# Substitutions in a nanobody against a family IB HAD hydrolase

The target was a family IB HAD hydrolase from Candida/Metschnikowiaceae: MAQAARTARVVVMDWDETITKRDTTALVAQTAYRCKSGLTDFSHYTKIYMDAYNMYLAKWLERNNLEQEIEFQRGLKEVEMTLISAIERDGLFKGLTKGDLAESANAVEIQPGFVEFVKKIQNESPLYILSVNWSRTLIEAALQRAGVTGITVLANELEFHGNVSTGHFESDIDIRTGCDKIVELRKIKEKHGLAVIYVGDSSGDVLPIIEADTGVVIEGGRATKYIEALGYTVDNVENKTGIVPGIYGASWKQLLHLW

The starting nanobody, numbered sequentially along the chain, was: QLQLQESGPGLVKPSETLSLTCTVSGGSISDEDDVSSWIRQPPGKGLEWIGHISDEESPSYNPSLENRVTISVDTSKNQFSLKLSSVTAADTAVYYCARPSPFSFMSDLNDYRGQGTLVTVSS

In silico complex, binder last:
């Protein structure tokens, strides 16, 4: 086997629908409605986002190359921040505690093979989660419940004074788009000086998947069609004997087997 | 297991009104958190958003189409519809209805679409 010949590598992973079976940003939002009363219905925020996103998308009839995808993701930040500003203005998350968010982690379901993969590699490779999710607290609580340690979590977070949310997001980290993800990915690569593997699932992962030395679209992920529309090939791992440079589709179980 | 089915004429004459219906099964169209959308894909081009509507809000339309488009909901039939007036050959496309997840705040918003129906505008 090639285990003694493995090159040291950094693994950077998306969270929602990559590590988790379902989107967990909804769990962050739902925490407010479980813990507080008298709130504006969440459909108000959904419409704000849908209106902004679709108006932005209407300007984009063609998105066929990497430069266009970068421009799309760069401009998308204003769309994302329209929603975030509305949430902050209304104080939707004001008054929630870290414990309230950690409790919502009980509903998180982890993809098969992920925990086993981490346990195999965590002593050989630095591990990062890089996520646009709204709660680092929720992510860390879910990892703890799964018995997973040793992963650095880069995600947005609510601002807390003591244990209580101010209703704002922290200003020190701001990961909203694929462009924000490649900025963080480059910092990780520079910090370690190692080849980087990025694992993701959706169009927000297109840029970091292409940027990484090895990009992986997790099985069932929607990113494949966007990557191929930009002129890249997403290979399968069926005939591979190890993890090498390129872009691939794979499950966590397949990655574990190939490591 | 939400299912979306587009229905309507596949051929429409220029200057007439294109009319399509999306029938929803496996779920309720009147869920206050869900948004009902129409999108299209002209031959050889990417997806183009037409508009969307929810039960709680006025419809929103693509500015390039807004003077010709009406989207409406019939909750009693679990259906929503599209009317696009004064069509030309440029309106030939595969038309999809979609119901994006209300909590999907990144990217793949319009991937929750139906099978699509080709509408050809031909003299």
């Amino acid at each position: 086997m090639a285990q003694a010949a493995r090159t040291a590598r950094v693994v950077v992973m998306d969270w929602d629908e990559t590590i988790t079976k379902r989107d967990t940003t909804a769990l962050v939002a739902q925490t407010a409605y479980r813990c507080k009363s008298g709130l504006t219905d969440f459909s108000h925020y959904t419409k704000i986002y849908m209106d902004a996103y679709n108006m932005y998308l209407a300007k984009w009839l063609e998105r066929n190359n990497l430069e266009q995808e970068i421009e799309f993701q760069r401009g998308l930040k204003e769309v994302e921040m329209t929603l975030i500003s509305a949430i902050e203005r209304d104080g939707l998350f004001k008054g929630l505690t870290k414990g309230d968010l950690a409790e919502s982690a009980n509903a998180v379901e982890i993809q098969p093979g992920f925990v086993e993969f981490v346990k195999k590699i965590q002593n050989e490779s630095p591990l990062y989660i890089l996520s646009v999710n709204w709660s680092r607290t929720l992510i860390e609580a879910a990892l703890q419940r799964a018995g997973v340690t040793g992963i650095t979590v880069l995600a947005n977070e609510l601002e807390f004074h003591g244990n209580v949310s101010t209703g704002h997001f922290e200003s020190d980290i701001d990961i909203r788009t694929g462009c924000d993800k490649i900025v963080e990915l480059r910092k990780i690569k520079e910090k370690h000086g190692l080849a980087v593997i990025y694992v993701g699932d959706s169009s927000g992962d297109v840029l970091p998947i292409i940027e990484a030395d090895t990009g992986v679209v997790i099985e069932g992920g929607r990113a494949t069609k966007y990557i191929e529309a930009l002129g890249y090939t997403v290979d399968n791992v069926e005939n591979k004997t190890g993890i090498v440079p390129g872009i691939y589709g794979a499950s966590w179980k397949q990655l574990l087997h190939l490591w | 297991q939400l299912q979306l089915q587009e229905s309507g004429p596949g051929l429409v004459k220029p200057s007439e009104t294109l009319s399509l219906t999306c029938t929803v099964s496996g779920g309720s169209i009147s869920d206050e958190d869900d948004v009902s959308s129409w999108i299209r894909q002209p031959p050889g081009k990417g997806l183009e958003w037409i508009g969307h509507i929810s039960d709680e809000e006025s419809p929103s339309y693509n500015p390039s189409l807004e003077n010709r488009v009406t989207i409406s909901v019939d909750t009693s039939k679990n259906q929503f519809s599209l009317k696009l007036s004064s069509v030309t050959a440029a309106d030939t496309a595969v038309y999809y209805c979609a119901r994006p997840s209300p909590f999907s705040f990144m990217s793949d918003l319009n991937d929750y679409r139906g099978q699509g129906t080709l509408v050809t505008v031909s003299s």

All structures and effects on binding were inferred from computational predictions, and none was measured.

1. When D33L, P100T and S107Y were introduced, predicted binding weakened relative to the starting nanobody, which remained the reference. In the reference, D33 in CDR1 lay near the like-charged target D41. In CDR3, P100 rested on target M50, and S107 hydrogen-bonded to target Y53 and S203. The variant could not be placed reliably. Tyrosine may have crowded the serine's site, but no single substitution could be blamed.

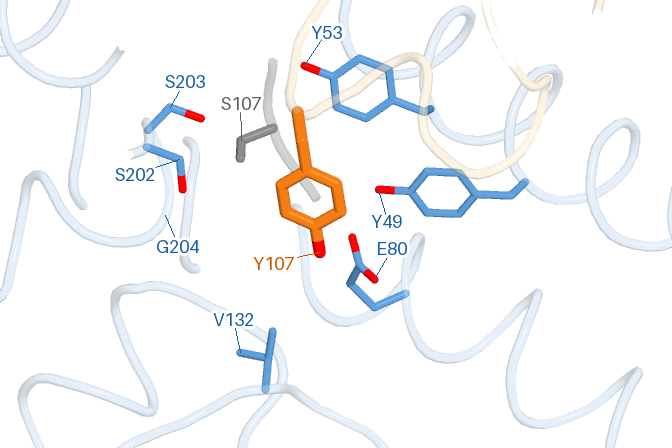
S107Y laid onto the earlier pose near target Y49, Y53, E80 and S203, with the old side chain gray, the new one orange and target residues blue. Dashes in these pictures mark polar contacts in a single prediction; some don't hold up in repeat predictions, and the text doesn't count them.

2. In terms of predicted binding, Y61G was a large step backward from the reference. This CDR2 tyrosine had only grazed target M55, so its contacts did not explain why the variant lacked a dependable pose. Replacing a bulky ring with flexible glycine may have loosened the nanobody's own structure.

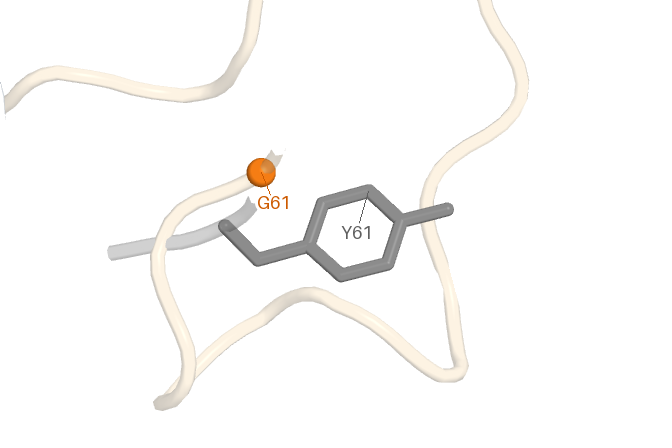
Y61G, with no target residue close enough to be drawn.

3. The binder with D33S, F105M and D111T was predicted to underperform the reference by a wide margin. In CDR3, F105 had nestled among target F42, Y49, L83 and W134, while D111 had formed salt bridges with target R222 and K225 and a hydrogen bond with Y226. No trustworthy pose emerged. Losing the ring or the charge could have been costly, but neither effect was separable from D33S.

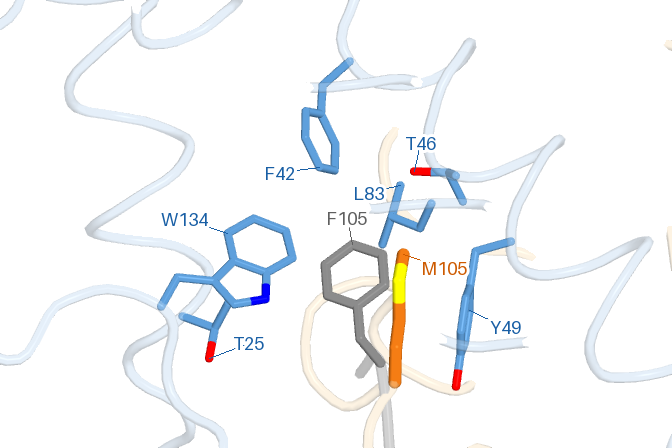
F105M among target F42, Y49, L83 and W134.

4. After F105S alone, the modelled interface was plausibly less stable than the reference's. The serine hydrogen-bonded to target S202, leaving behind the hydrophobic cluster that had held the phenylalanine, and binder P102 lost its backbone hydrogen bond to target T46. A small polar group apparently could not replace a buried nonpolar ring.

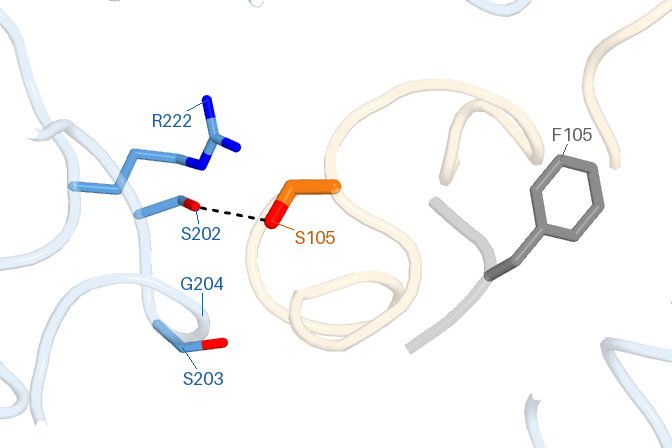
F105S, with the old binder laid onto the new pose, near target S202, S203 and R222.

5. Next came S107R with D108S, which badly hurt predicted binding. Both original CDR3 residues had hydrogen-bonded to target S203, and D108 had also formed a salt bridge with target R222. The variant found no convincing placement. Arginine may have been too large for the serine's space, though the simultaneous loss of the acid left the cause open.

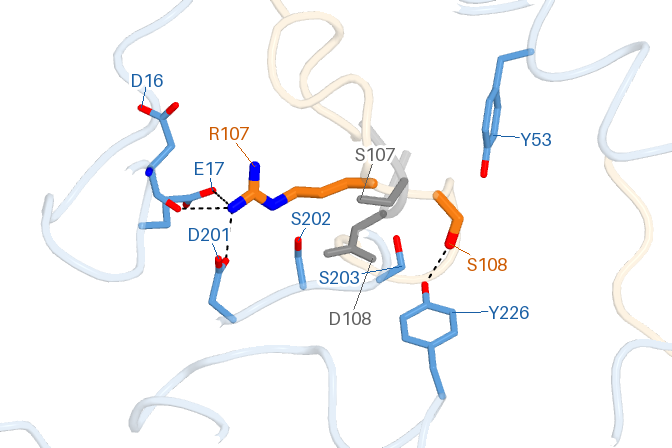
S107R and D108S near target Y53, D201, S203 and Y226.

6. Once the binder took on N110Y, its predicted engagement with the target was enhanced, and this design became the reference. The CDR3 asparagine had merely brushed target N54 and L57. Tyrosine lay against target Y53 and L57 and hydrogen-bonded to N54. It probably suited this helix because its ring could cover nonpolar surface while the residue still offered a polar partner.

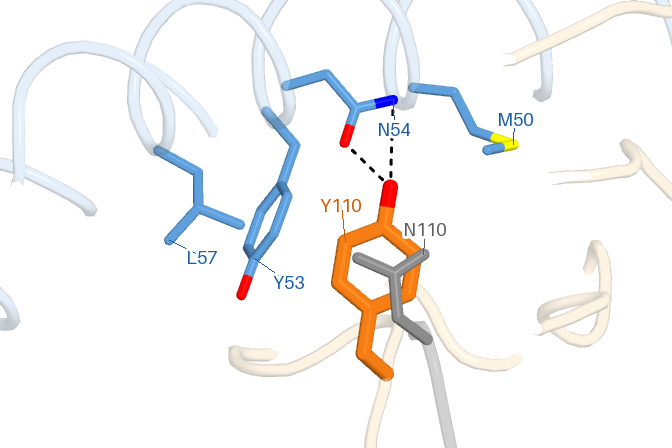
N110Y beside target M50, Y53, N54 and L57.

7. When D108S was introduced by itself, predicted binding improved, and the substitution was kept. In the reference, D108 had hydrogen-bonded to target Y53, paired with R63 and leaned on S203. Serine only skimmed target S202 and S203, but backbone hydrogen bonds appeared from binder P102 to target T46 and from binder S107 to target S203. The smaller residue may have let the loop settle more comfortably. This cast suspicion on S107R in design 5, although that design lacked N110Y.

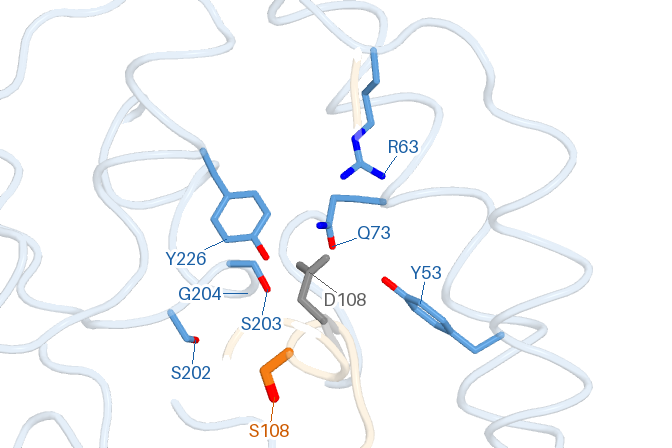
D108S near target Y53, R63, S202 and S203.

8. In terms of computed binding, F103Y with M106S was an improvement over the reference, and both CDR3 substitutions were carried forward. Y103 kept the ring's contacts with target A26, A29 and F42, though not Q30. S106 gave up methionine's packing against target T25, E80 and W134, but retained the V132 contact and backbone hydrogen bonds to Y49 and E80. The backbone may have mattered more than the side chain there, but the contacts did not explain the gain or assign it to either change.

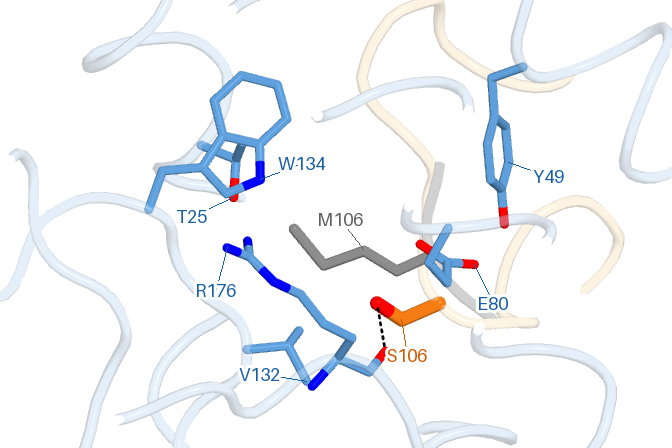
M106S near target Y49, E80, V132 and W134.

9. The binder with S36W, P102L and F105P was predicted to outbind the reference, and replaced it. Position 36 in CDR1 made no lasting target contact before or after. In CDR3, L102 kept the hold on target T46 and reached S43 as well. P105 sat against target F42, T46 and Y49, giving up T25, L83 and W134, while binder S104 gained a hydrogen bond to target D23. Unlike the earlier serine, proline preserved a nonpolar ring at 105 and may have stiffened the loop, though its contribution was not isolated.

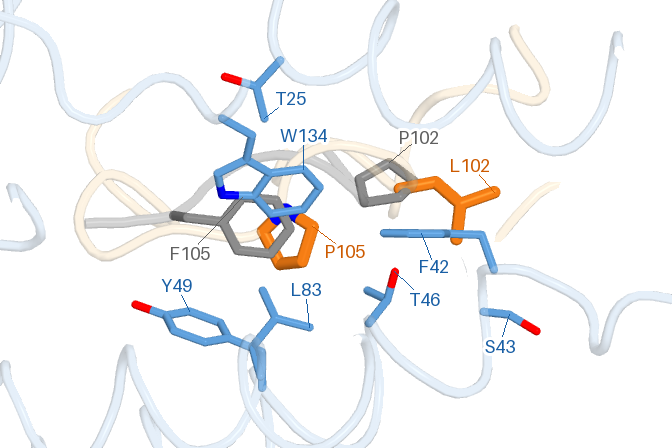
F105P and P102L near target F42, S43, T46 and Y49.

10. After Y103K, the predicted interface was plausibly less stable than the reference's. The tyrosine had covered target A26, A29, Q30 and F42, whereas lysine made only glancing contact with A26, F42 and T46. A new salt bridge between binder E57 and target K47 did not make up the difference. This largely nonpolar patch seemed to prefer a broad ring to a flexible, charged chain.

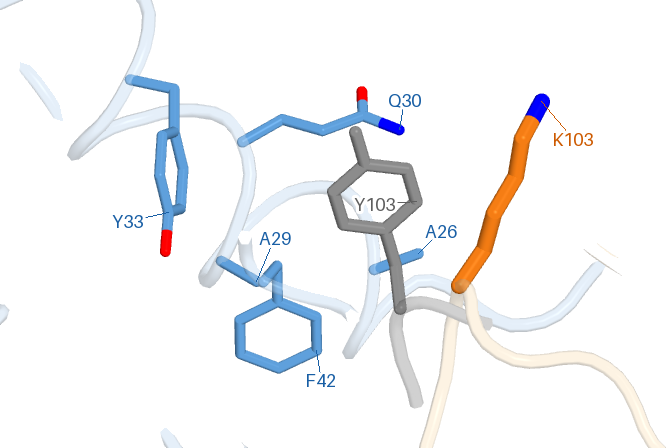
Y103K near target A26, A29, Q30, Y33 and F42.

11. Then came S107K, which hurt predicted binding. The serine had tucked against target L76, its backbone hydrogen-bonding to target Y49, Y53 and E80. Lysine instead formed salt bridges with target E17 and D201 and a hydrogen bond to the D16 backbone. The charges were complementary, but reaching them apparently cost the loop more valuable backbone interactions, including the one between binder L102 and target T46.

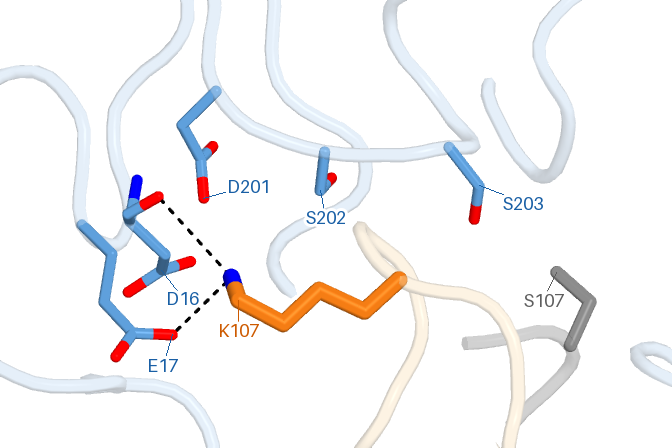
S107K, with the old binder laid onto the new pose, near target D16, E17 and D201.

12. When the binder took on S107R and L109P, its modelled engagement was severely impaired. Arginine paired with target D201, abandoning the serine's hydrogen bonds, while P109 in CDR3 retained leucine's contacts with target M50 and Y53 and added Y49. The pose shifted, and framework L47 came away from target L57. This fitted a poor tolerance for long side chains at 107, although proline may also have strained the loop.

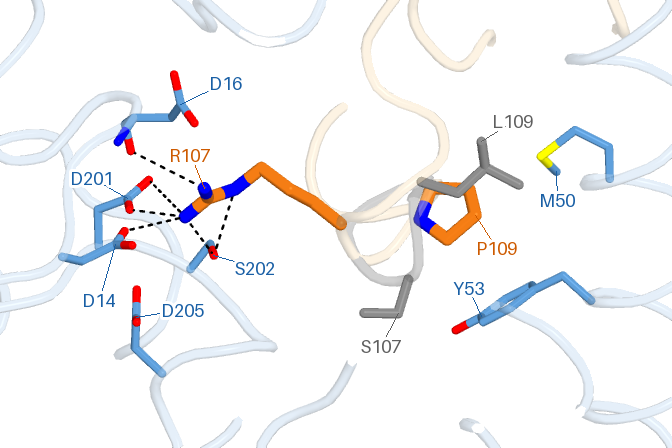
S107R and L109P near target M50, Y53 and D201.

13. With Y103F and S107K introduced together, predicted binding weakened. F103 stayed on target A26 and F42 and gained a backbone hydrogen bond to T25, but lost A29 and Q30. Lysine again traded the serine's backbone bonds for target E17 and D201, and the binder moved. The resemblance to design 11 suggested that lysine could account for the loss, leaving the value of the tyrosine hydroxyl unresolved.

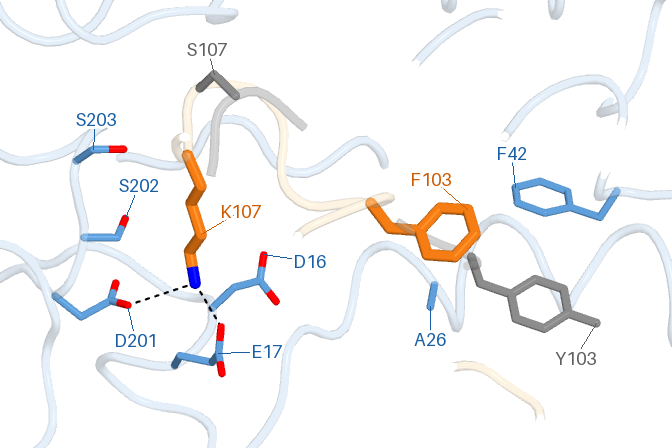
S107K and Y103F near target E17, A26, F42 and D201.

14. For predicted binding, the combination of Y103F, S106P and L109P was a large step backward from the reference. F103 and P109 both kept nonpolar contacts, but P106 lost the backbone hydrogen bond to target Y49 and lay against V132, R176 and T177. In the altered pose, binder L102 also lost its bond to target T46. Proline restricts the backbone and lacks an amide hydrogen, so either new proline might have distorted CDR3.

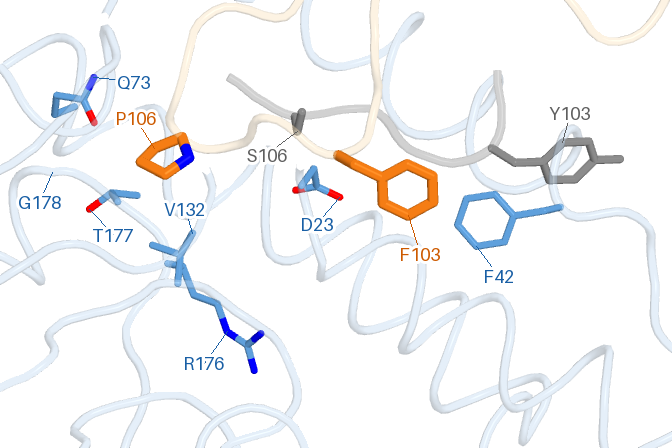
Y103F and S106P, with the old binder laid onto the new pose, near target F42, V132, R176 and T177.

15. The binder with S54I was predicted to outbind the reference and took its place. Neither residue at this CDR2 position made persistent contact with the target, so the interface offered no explanation. An indirect effect through the nanobody's own packing was one possibility.

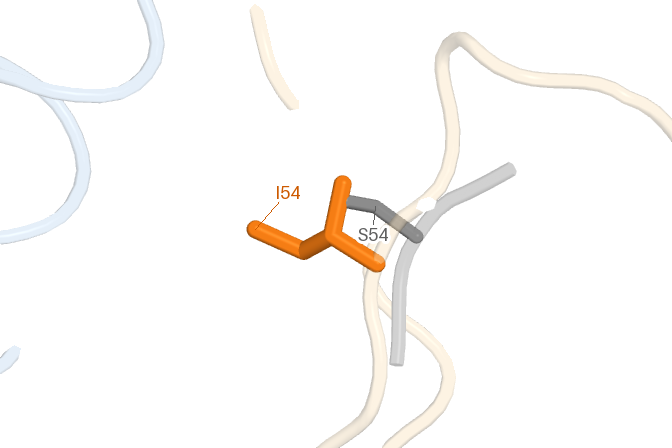
S54I, with no target residue near enough to be shown.

16. After L109I, Y110M and D111N, the modelled interface was plausibly far less stable, and the reference stood. L109 and Y110 had together covered target Y49, M50, Y53 and L57, while D111 had hydrogen-bonded to target S203, K225 and Y226. The variant had no reliable pose. Altered branching, loss of the ring and loss of the charge could each have contributed.

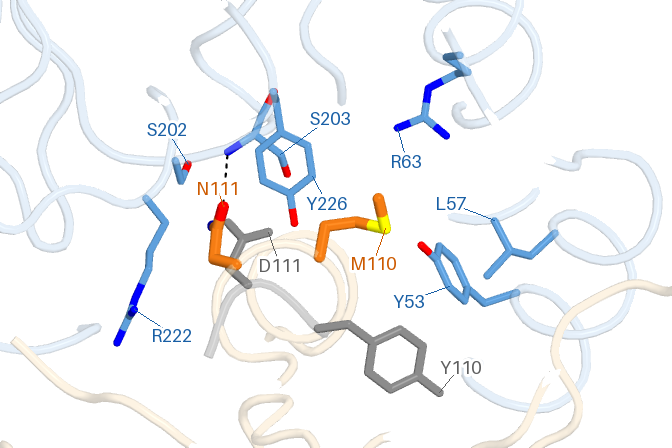
D111N and Y110M near target Y53, L57, S203, R222 and Y226.

The best overall was design 15, which carried S36W, S54I, P102L, F103Y, F105P, M106S, D108S and N110Y. Its interface was confidently modelled, and its predicted binding was far better than the starting nanobody's.

Its sequence was: QLQLQESGPGLVKPSETLSLTCTVSGGSISDEDDVWSWIRQPPGKGLEWIGHIIDEESPSYNPSLENRVTISVDTSKNQFSLKLSSVTAADTAVYYCARPSLYSPSSSLYDYRGQGTLVTVSS

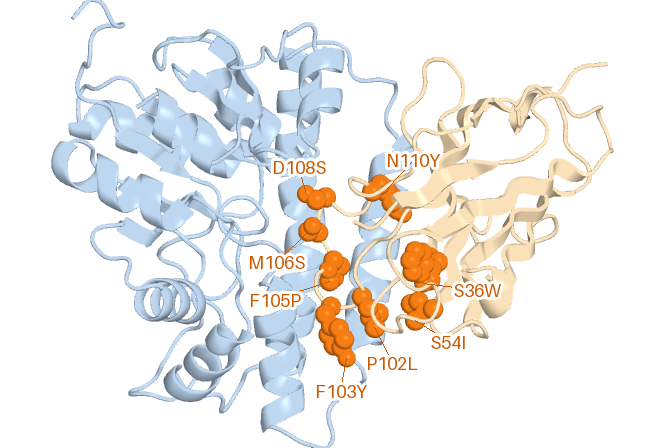
The final complex, with the target pale blue, the binder pale orange and side chains that differ from the start as orange spheres.

The predictions favored a binder whose CDR3 carried the interface, laying nonpolar side chains along the target's helices. They preferred an aromatic ring at 103 against target A26, A29 and F42, and tyrosine at 110 against target Y53, N54 and L57. Position 105 suited a nonpolar ring, phenylalanine or proline, beside target F42 and Y49. The best design also had leucines at 102 and 109, aspartate at 111 near target S203, R222 and Y226, and tryptophan at 36, although none was tested alone. Isoleucine at 54 helped without steady target contact.

At binder positions 106 to 108, the predictions favored small serines, with the backbone at 106 and 107 hydrogen-bonding to target Y49 and, at 107, to Y53 and E80. They argued against long side chains at 107, even those that formed salt bridges, and against lysine at 103, serine at 105 and glycine at 61. Proline at 106 or 109 also looked worth avoiding, though that evidence came only from combined substitutions.